User: The target is a phosphoribosyltransferase domain-containing protein.

Target sequence: MRSGQAFGELVFPHRCLGCGLLGEQLCTRCLVSWNCLPLLTHVNELVVYSAIMYSPVASRVLLAAKENGILTADNLIVDAMRQAIARPRMDYGTSPLLVPIPSQRHAIRKRGRDFLGEITTRVAGLEGYSTRDLLLHRRRIKDQSILDAQSRHSNLHNSLVLKENILRVREAILIDDLVTTGATLSEASRALKEAGFSVLCAVTACVAQPLR

Starting binder: MMTLKELKEKIVDMLEKNLLPPGTEIGEKRAEQIKEIIKDLDLEELAQKLEEILEALRDEFGGEDDDDFEERADRVSLEAFGLVAEAQREEAA

This is the structural model for those sequences.
């Protein structure tokens, strides 16, 4: 399922990212599910701004970008992020750092790209922000038979750590492609706050439940 | 429109096919454990538990030696949460 469809398909009719039918890259029917709205939700006290209500069509757009390197899908996600960050840009200006949620290391190795880092860099350039990869995943330690013991506990606790860096700017906006339960954003906010950052809000392209 | 039972069955199938070792006792044991864990959950509880289950499977079966695992986990997560989100909105309507 690797990207092998990129520029060769630019000279031929497009297939809809949502349904696969020949025609537009996102047909009128599927466009209903990729409609930018000013969406706001909360993860505890963290305000999260988003543009797209998550759906099976939205999941296919995200997968097309992440797995297949489809540039049209990247552009849709960048546009959604630009819509989502408009309100924070108005409220806080552009001095905060955009801090993307880190990709897993072997996904970067396998695909040759850091998808969210690249999307974040494009949004930052278009909207006037600086960005920094401040977070990384803690090295995994393989646990024996943990589902029975761990099924009642969150396994995301303390899963993110800060990279070693000294920075002057201490205000951050977290960036992710999708917010679901918000557990990852909550953990990222914890890690940044413990390092002395003020986490102003998060911005995602898509939002799933909980919306309240 | 998918019932909550059907949604759970589809999620277990996706997890089993993509993230559990095929044809092994441990893979079969984990599939049954997941079914039992989610059996009586409502849709909101399922969303929360699914994230926990995915992280647990990454901890147990992932690692630097399996480059394909994280790609499969990412795909399953995106697809499963898409179905959950659609079901959540249909329930609220």
């Amino acid at each position: 399922m690797r990207s092998g469809q990129a520029f060769g398909e630019l000279v031929f009719p497009h297939r809809c990212l949502g349904c696969g039918l020949l025609g537009e890259q996102l047909c009128t029917r599927c466009l209903v599910s990729w409609n930018c709205l000013p969406l706001l939700t909360h993860v505890n006290e963290l305000v999260v701004y988003s543009a797209i209500m998550y759906s099976p069509v939205a999941s296919r757009v995200l997968l097309a970008a992440k797995e297949n390197g489809i540039l049209t899908a990247d552009n849709l996600i960048v546009d959604a992020m630009r819509q989502a960050i408009a309100r924070p840009r108005m409220d806080y200006g552009t001095s905060p750092l955009l801090v993307p949620i880190p990709s897993q290391r072997h996904a970067i190795r396998k695909r040759g790209r850091d998808f969210l880092g690249e999307i974040t860099t494009r949004v930052a350039g278009l909207e006037g922000y600086s960005t920094r990869d401040l977070l990384l995943h803690r090295r995994r330690i393989k646990d024996q038979s943990i589902l029975d013991a761990q099924s009642r506990h969150s396994n995301l606790h303390n899963s993110l750590v800060l990279k070693e860096n000294i920075l002057r700017v201490r205000e951050a906006i977290l960036i992710d492609d999708l917010v679901t339960t918000g557990a990852t954003l909550s953990e990222a906010s914890r890690a940044l706050k413990e390092a002395g950052f003020s986490v102003l809000c998060a911005v995602t392209a898509c939002v799933a439940q909980p919306l309240r | 429109m998918m019932t909550l039972k059907e949604l759970k069955e589809k999620i277990v199938d996706m997890l089993e096919k993509n993230l559990l070792p095929p044809g092994t006792e441990i893979g079969e044991k984990r599939a049954e454990q997941i079914k039992e864990i989610i059996k009586d959950l409502d849709l909101e509880e399922l969303a929360q538990k699914l994230e926990e289950i995915l992280e647990a499977l990454r901890d147990e079966f992932g690692g630097e030696d399996d480059d394909d695992f994280e790609e499969r986990a990412d795909r399953v997560s995106l697809e499963a949460f898409g179905l959950v989100a659609e079901a959540q909105r249909e329930e609220a309507a």

All structures and outcomes here are computed rather than measured, with each effect drawn from a comparison of predicted interfaces.

What happens on swapping the binder's phenylalanine 81 to glutamine?

Model: Predicted affinity decreases, so the starting design remains the current lead. Either side chain rests against target Thr180 from helix 4, while elsewhere binder Ala56 loses contact with target Leu147. The aromatic ring may offer a better packing surface than a flexible, polar amide.

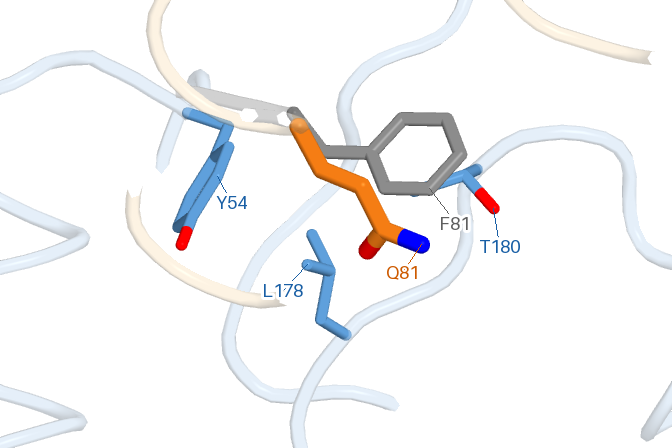
Phenylalanine 81 to glutamine, with the old side chain in gray, the new one in orange and target Tyr54, Leu178 and Thr180 in blue. These views use one predicted model apiece and draw its polar contacts as dashes; the text follows the consensus of the predictions, so the two can differ.

User: What about glutamate 52 to serine, in helix 3?

Model: Predicted affinity is essentially unchanged, and the swap is not kept. Serine preserves glutamate's contact with target Ser154 and adds a hydrogen bond to its backbone. Binder Arg30, Gln33 and Ile34 also meet target Ile146, while binder Ala56 leaves target Leu147. Extra contacts do not necessarily add up to a benefit.

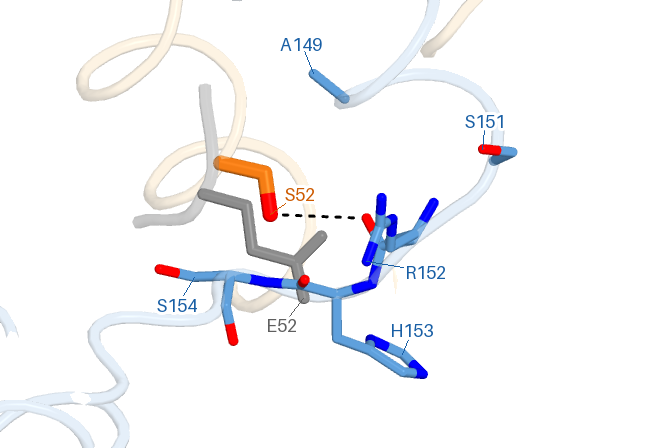
Glutamate 52 to serine, near target Arg152, His153 and Ser154.

User: And aspartate 59 to glycine, in the same helix?

Model: This swap is computed to be strongly favorable, and the variant becomes the current lead. Aspartate forms a salt bridge with target Arg140, whereas glycine only grazes target Arg140 and Lys142. Elsewhere, binder Asp74 gains a hydrogen bond to target His106, and binder Glu52 loses contact with target Ser154.

Removing the side chain may let the binder settle differently, with its Glu70 pairing with Arg140, but the contacts alone do not explain so large a gain.

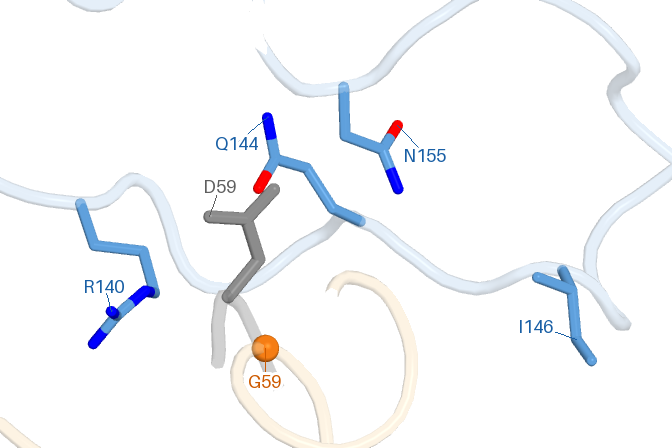
Aspartate 59 to glycine, with target Arg140, Gln144, Ile146 and Asn155.

User: With Gly59 in place, what does glutamate 70 to aspartate do?

Model: It is expected to reduce affinity, so Glu70 stays. This helix 4 glutamate lies against target His106 and forms a salt bridge with target Arg140. Aspartate touches target Gln104 and hydrogen bonds to His106 but loses the bridge, probably because it is one carbon shorter. Binder Glu64 also loses its links to target Arg109 and Arg139, which a new contact between binder Ile37 and target Leu147 apparently cannot offset.

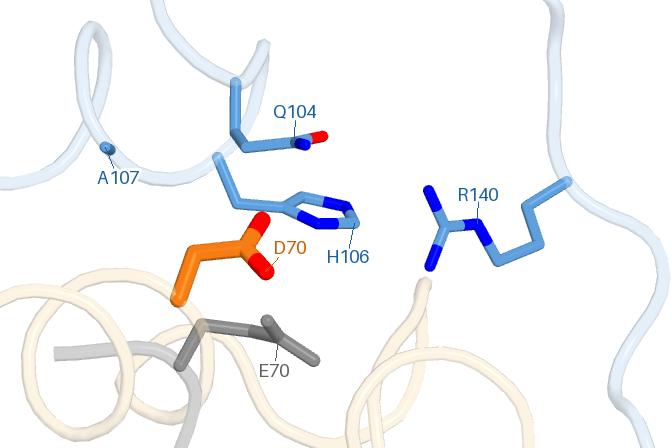
Glutamate 70 to aspartate, with target Gln104, His106 and Arg140.

User: How does aspartate 68 to glutamate fare?

Model: It is computed to be about neutral, leaving the current lead as it is. Both acids reach from helix 4 to form a salt bridge with target Lys110, whose flexibility may accommodate either length.

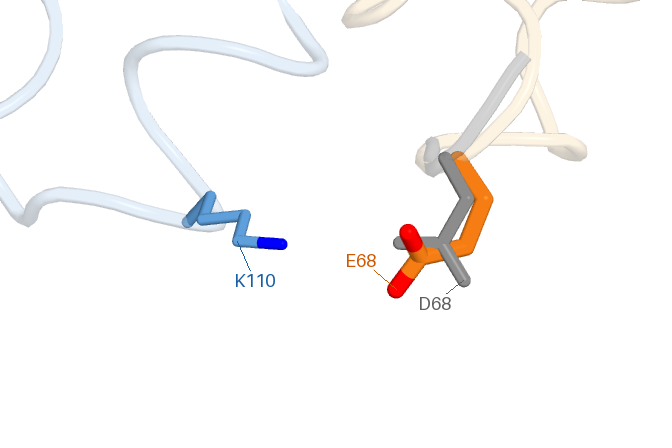
Aspartate 68 to glutamate, beside target Lys110.

User: What about aspartate 74 to leucine, also in helix 4?

Model: Predicted affinity decreases sharply, and the swap is dropped. Aspartate hydrogen bonds to target His106, which leucine's side chain cannot do. The variant has no reliably predicted binding arrangement, so its contacts are unknown. A hydrophobic group plausibly suits this polar, charged patch poorly.

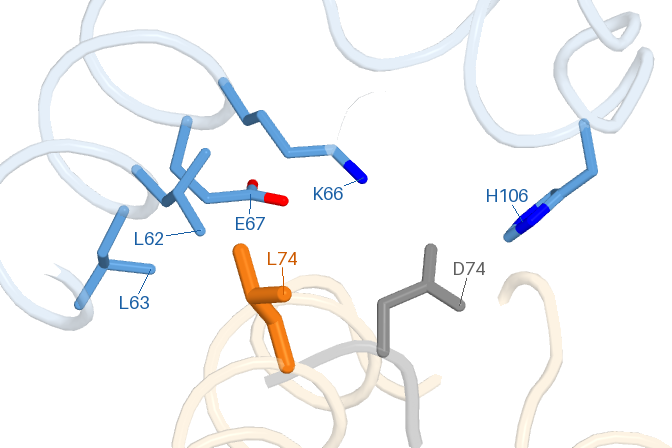
Aspartate 74 to leucine, with target Lys66, Glu67 and His106.

User: Further along that helix, what does arginine 89 to glutamate do?

Model: The swap is computed to be strongly unfavorable, so Arg89 stays. Arginine lies against target Met53 and hydrogen bonds to the backbone of target Tyr54. Glutamate holds no lasting contact, perhaps because it cannot donate that bond. Binder Ala85 also loses target Ala208, although binder Asp74 gains a salt bridge with target Arg111.

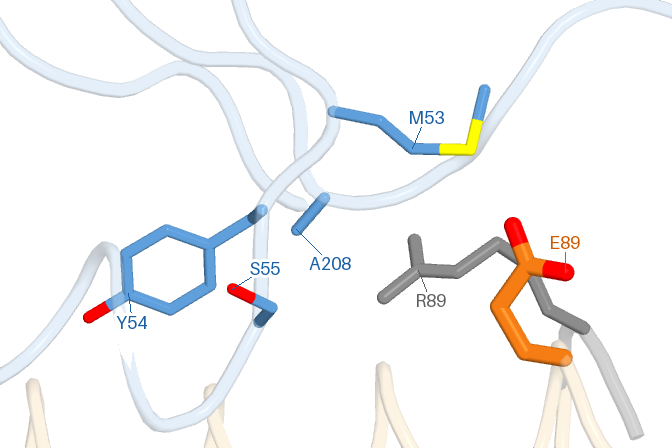
Arginine 89 to glutamate, with target Met53, Tyr54 and Ala208.

User: And aspartate 68 to glutamine?

Model: Predicted affinity holds about level, and the current lead keeps Asp68. The neutral amide gives up the salt bridge with target Lys110 and finds no stable replacement, suggesting that this bridge contributes little.

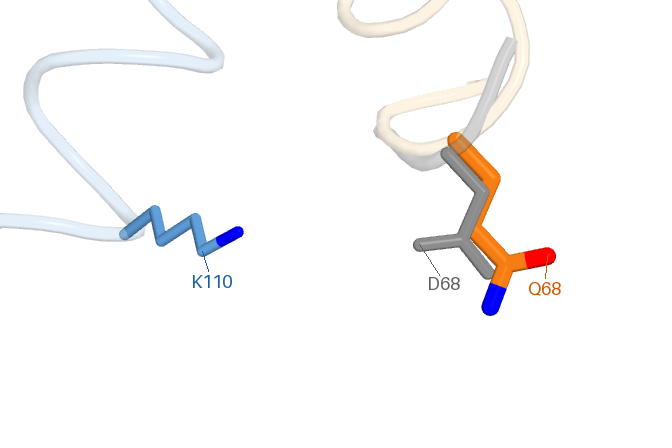
Aspartate 68 to glutamine, beside target Lys110.

User: What happens with arginine 89 to glutamine?

Model: It is expected to leave affinity much the same, and is not carried forward. Like arginine, glutamine contacts target Met53 and hydrogen bonds to the backbone of target Tyr54. A positive charge therefore seems dispensable here.

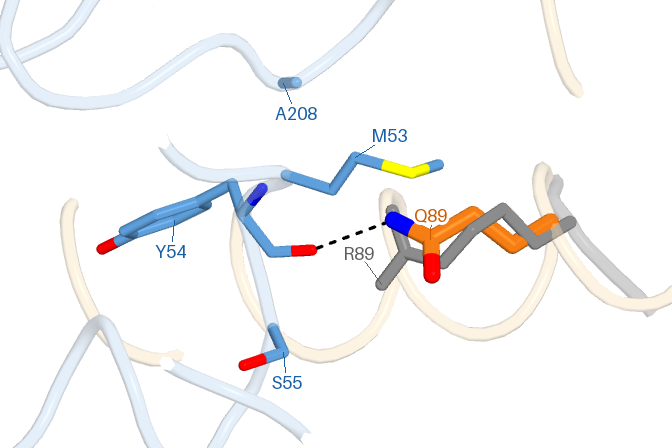
Arginine 89 to glutamine, with target Met53, Tyr54 and Ser55.

User: How about arginine 89 to lysine?

Model: Predicted affinity decreases greatly, so arginine is retained. Lysine keeps the charge but holds neither target Met53 nor Tyr54, and binder Ala85 parts from target Ala208. Binder Ile37 meets target Leu147 and binder Glu44 pairs with target Arg212, without making up the loss. Lysine's amine may lack the geometry that the flat ends of arginine and glutamine provide.

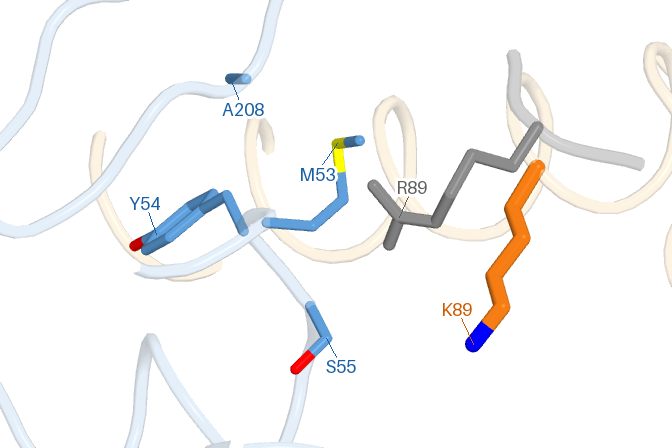
Arginine 89 to lysine, with target Met53, Tyr54 and Ala208.

User: And arginine 89 to leucine?

Model: This is computed to be unfavorable, and the current lead stands. Leucine touches target Met53 and Gln209, but the hydrogen bond to target Tyr54 disappears, as does binder Ala85's contact with target Ala208. The remaining packing may explain why it costs less than glutamate or lysine.

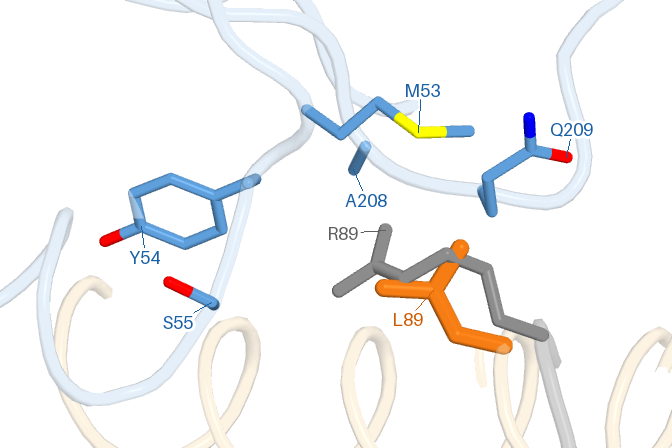
Arginine 89 to leucine, with target Met53, Tyr54 and Gln209.

User: What does aspartate 74 to glutamate do?

Model: It is expected to enhance affinity, and joins Gly59 in the current lead. The hydrogen bond to target His106 gives way to salt bridges with target Lys66 and Arg111, and binder Asp67 gains contact with target Lys110. The extra carbon probably brings the acid within reach of both positive groups, a pairing leucine cannot offer.

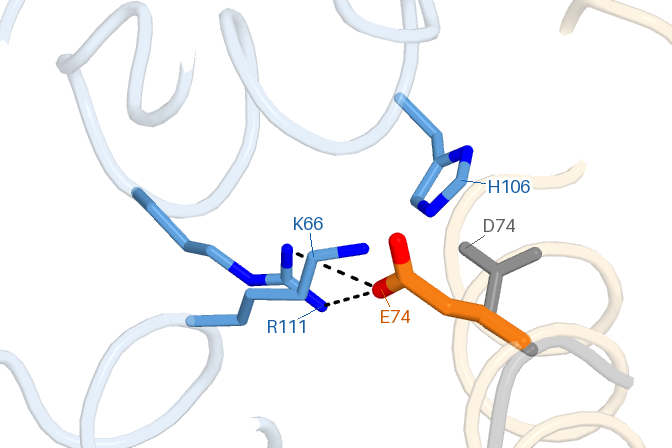
Aspartate 74 to glutamate, with target Lys66, His106 and Arg111.

User: On that background, what about glutamate 71 to valine?

Model: Predicted affinity hardly moves, so Glu71 stays in helix 4. Glutamate forms salt bridges with target Lys110 and Arg111 but sits near the like charge of target Glu67. Valine keeps only the packing against Lys110, while binder Glu64 and Asp67 lose packing against target Arg139 and Lys110, respectively. Lost attraction and relieved repulsion may roughly cancel.

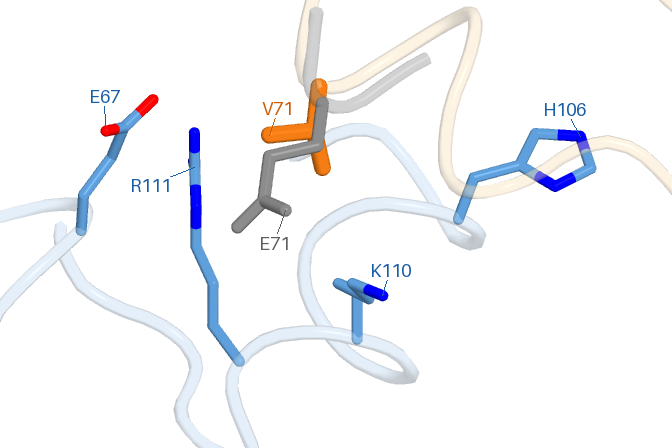
Glutamate 71 to valine, with target Glu67, Lys110 and Arg111.

User: How does alanine 85 to methionine fare?

Model: It is expected to reduce affinity substantially, and is set aside. Both residues contact target Tyr54 and Ala208 from helix 4. With methionine, binder Gln88 loses packing against target Gln209 and binder Glu71 loses its bridge to target Arg111, though binder Ile37 reaches target Gln150. Extra bulk in a snug spot may displace the helix.

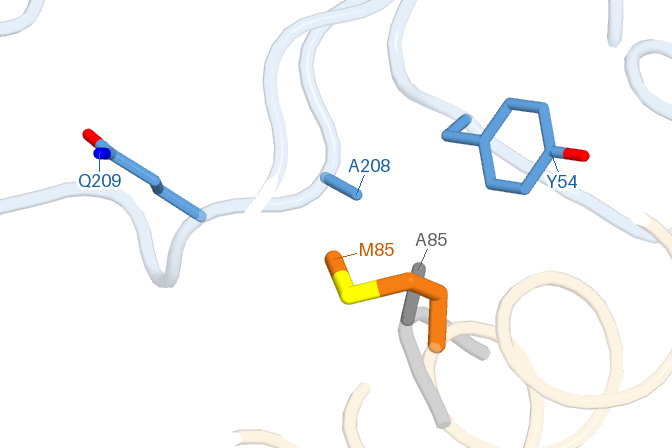
Alanine 85 to methionine, with target Tyr54, Ala208 and Gln209.

User: What about aspartate 68 to glutamate, now that Glu74 is present?

Model: The swap is again computed to be roughly neutral, and is not adopted. The salt bridge with target Lys110 persists, and a new backbone hydrogen bond between binder Gly59 and target Asp143 brings no evident benefit.

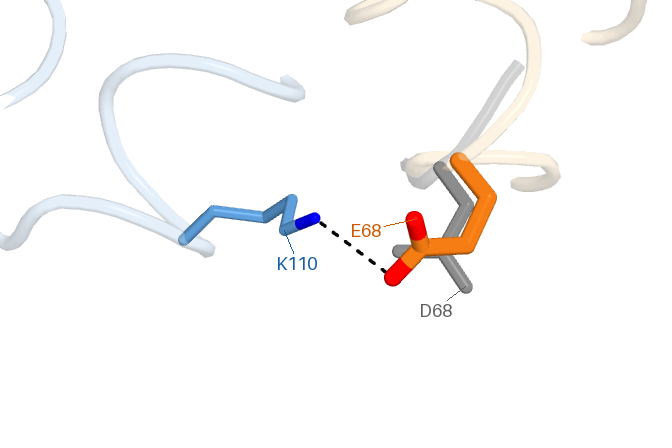
Aspartate 68 to glutamate, shown with target Lys110.

User: Which variant comes out best overall?

Model: The one combining aspartate 59 to glycine with aspartate 74 to glutamate. Its predicted affinity increases greatly over the start, and its interface is modelled with confidence.

Final binder: MMTLKELKEKIVDMLEKNLLPPGTEIGEKRAEQIKEIIKDLDLEELAQKLEEILEALRGEFGGEDDDDFEERAERVSLEAFGLVAEAQREEAA

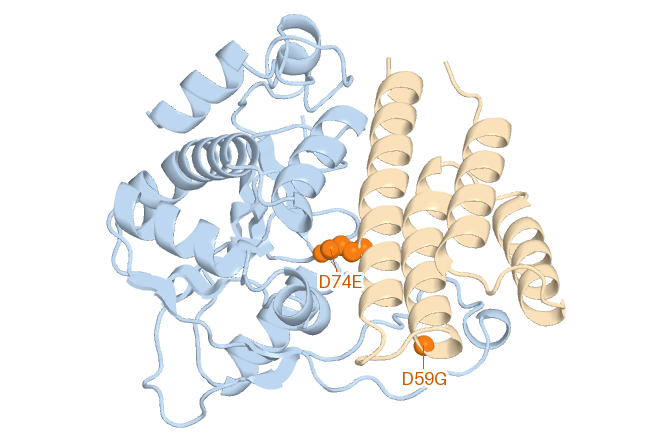
The whole final complex, with the target in pale blue, the binder in pale orange and side chains that differ from the start as orange spheres.

User: So what does this target want from a binder?

Model: The predictions favor an interface carried mainly by helix 4. Its early turns present acids to a positive target surface, and length appears to matter: glutamate is preferred at binder position 70, reaching target Arg140, and at 74, reaching target Lys66 and Arg111. Binder positions 52, 68 and 71 tolerate the swaps tried, while 59, in helix 3, favors glycine over aspartate.

Further along helix 4, the predictions favor aromatic Phe81 against target Thr180, small Ala85 against target Tyr54 and Ala208, and arginine or glutamine at 89 to contact target Met53 and hydrogen bond to the Tyr54 backbone. They argue against shortening the acid at 70, leucine at 74, glutamine at 81, methionine's bulk at 85, and glutamate, lysine or leucine at 89.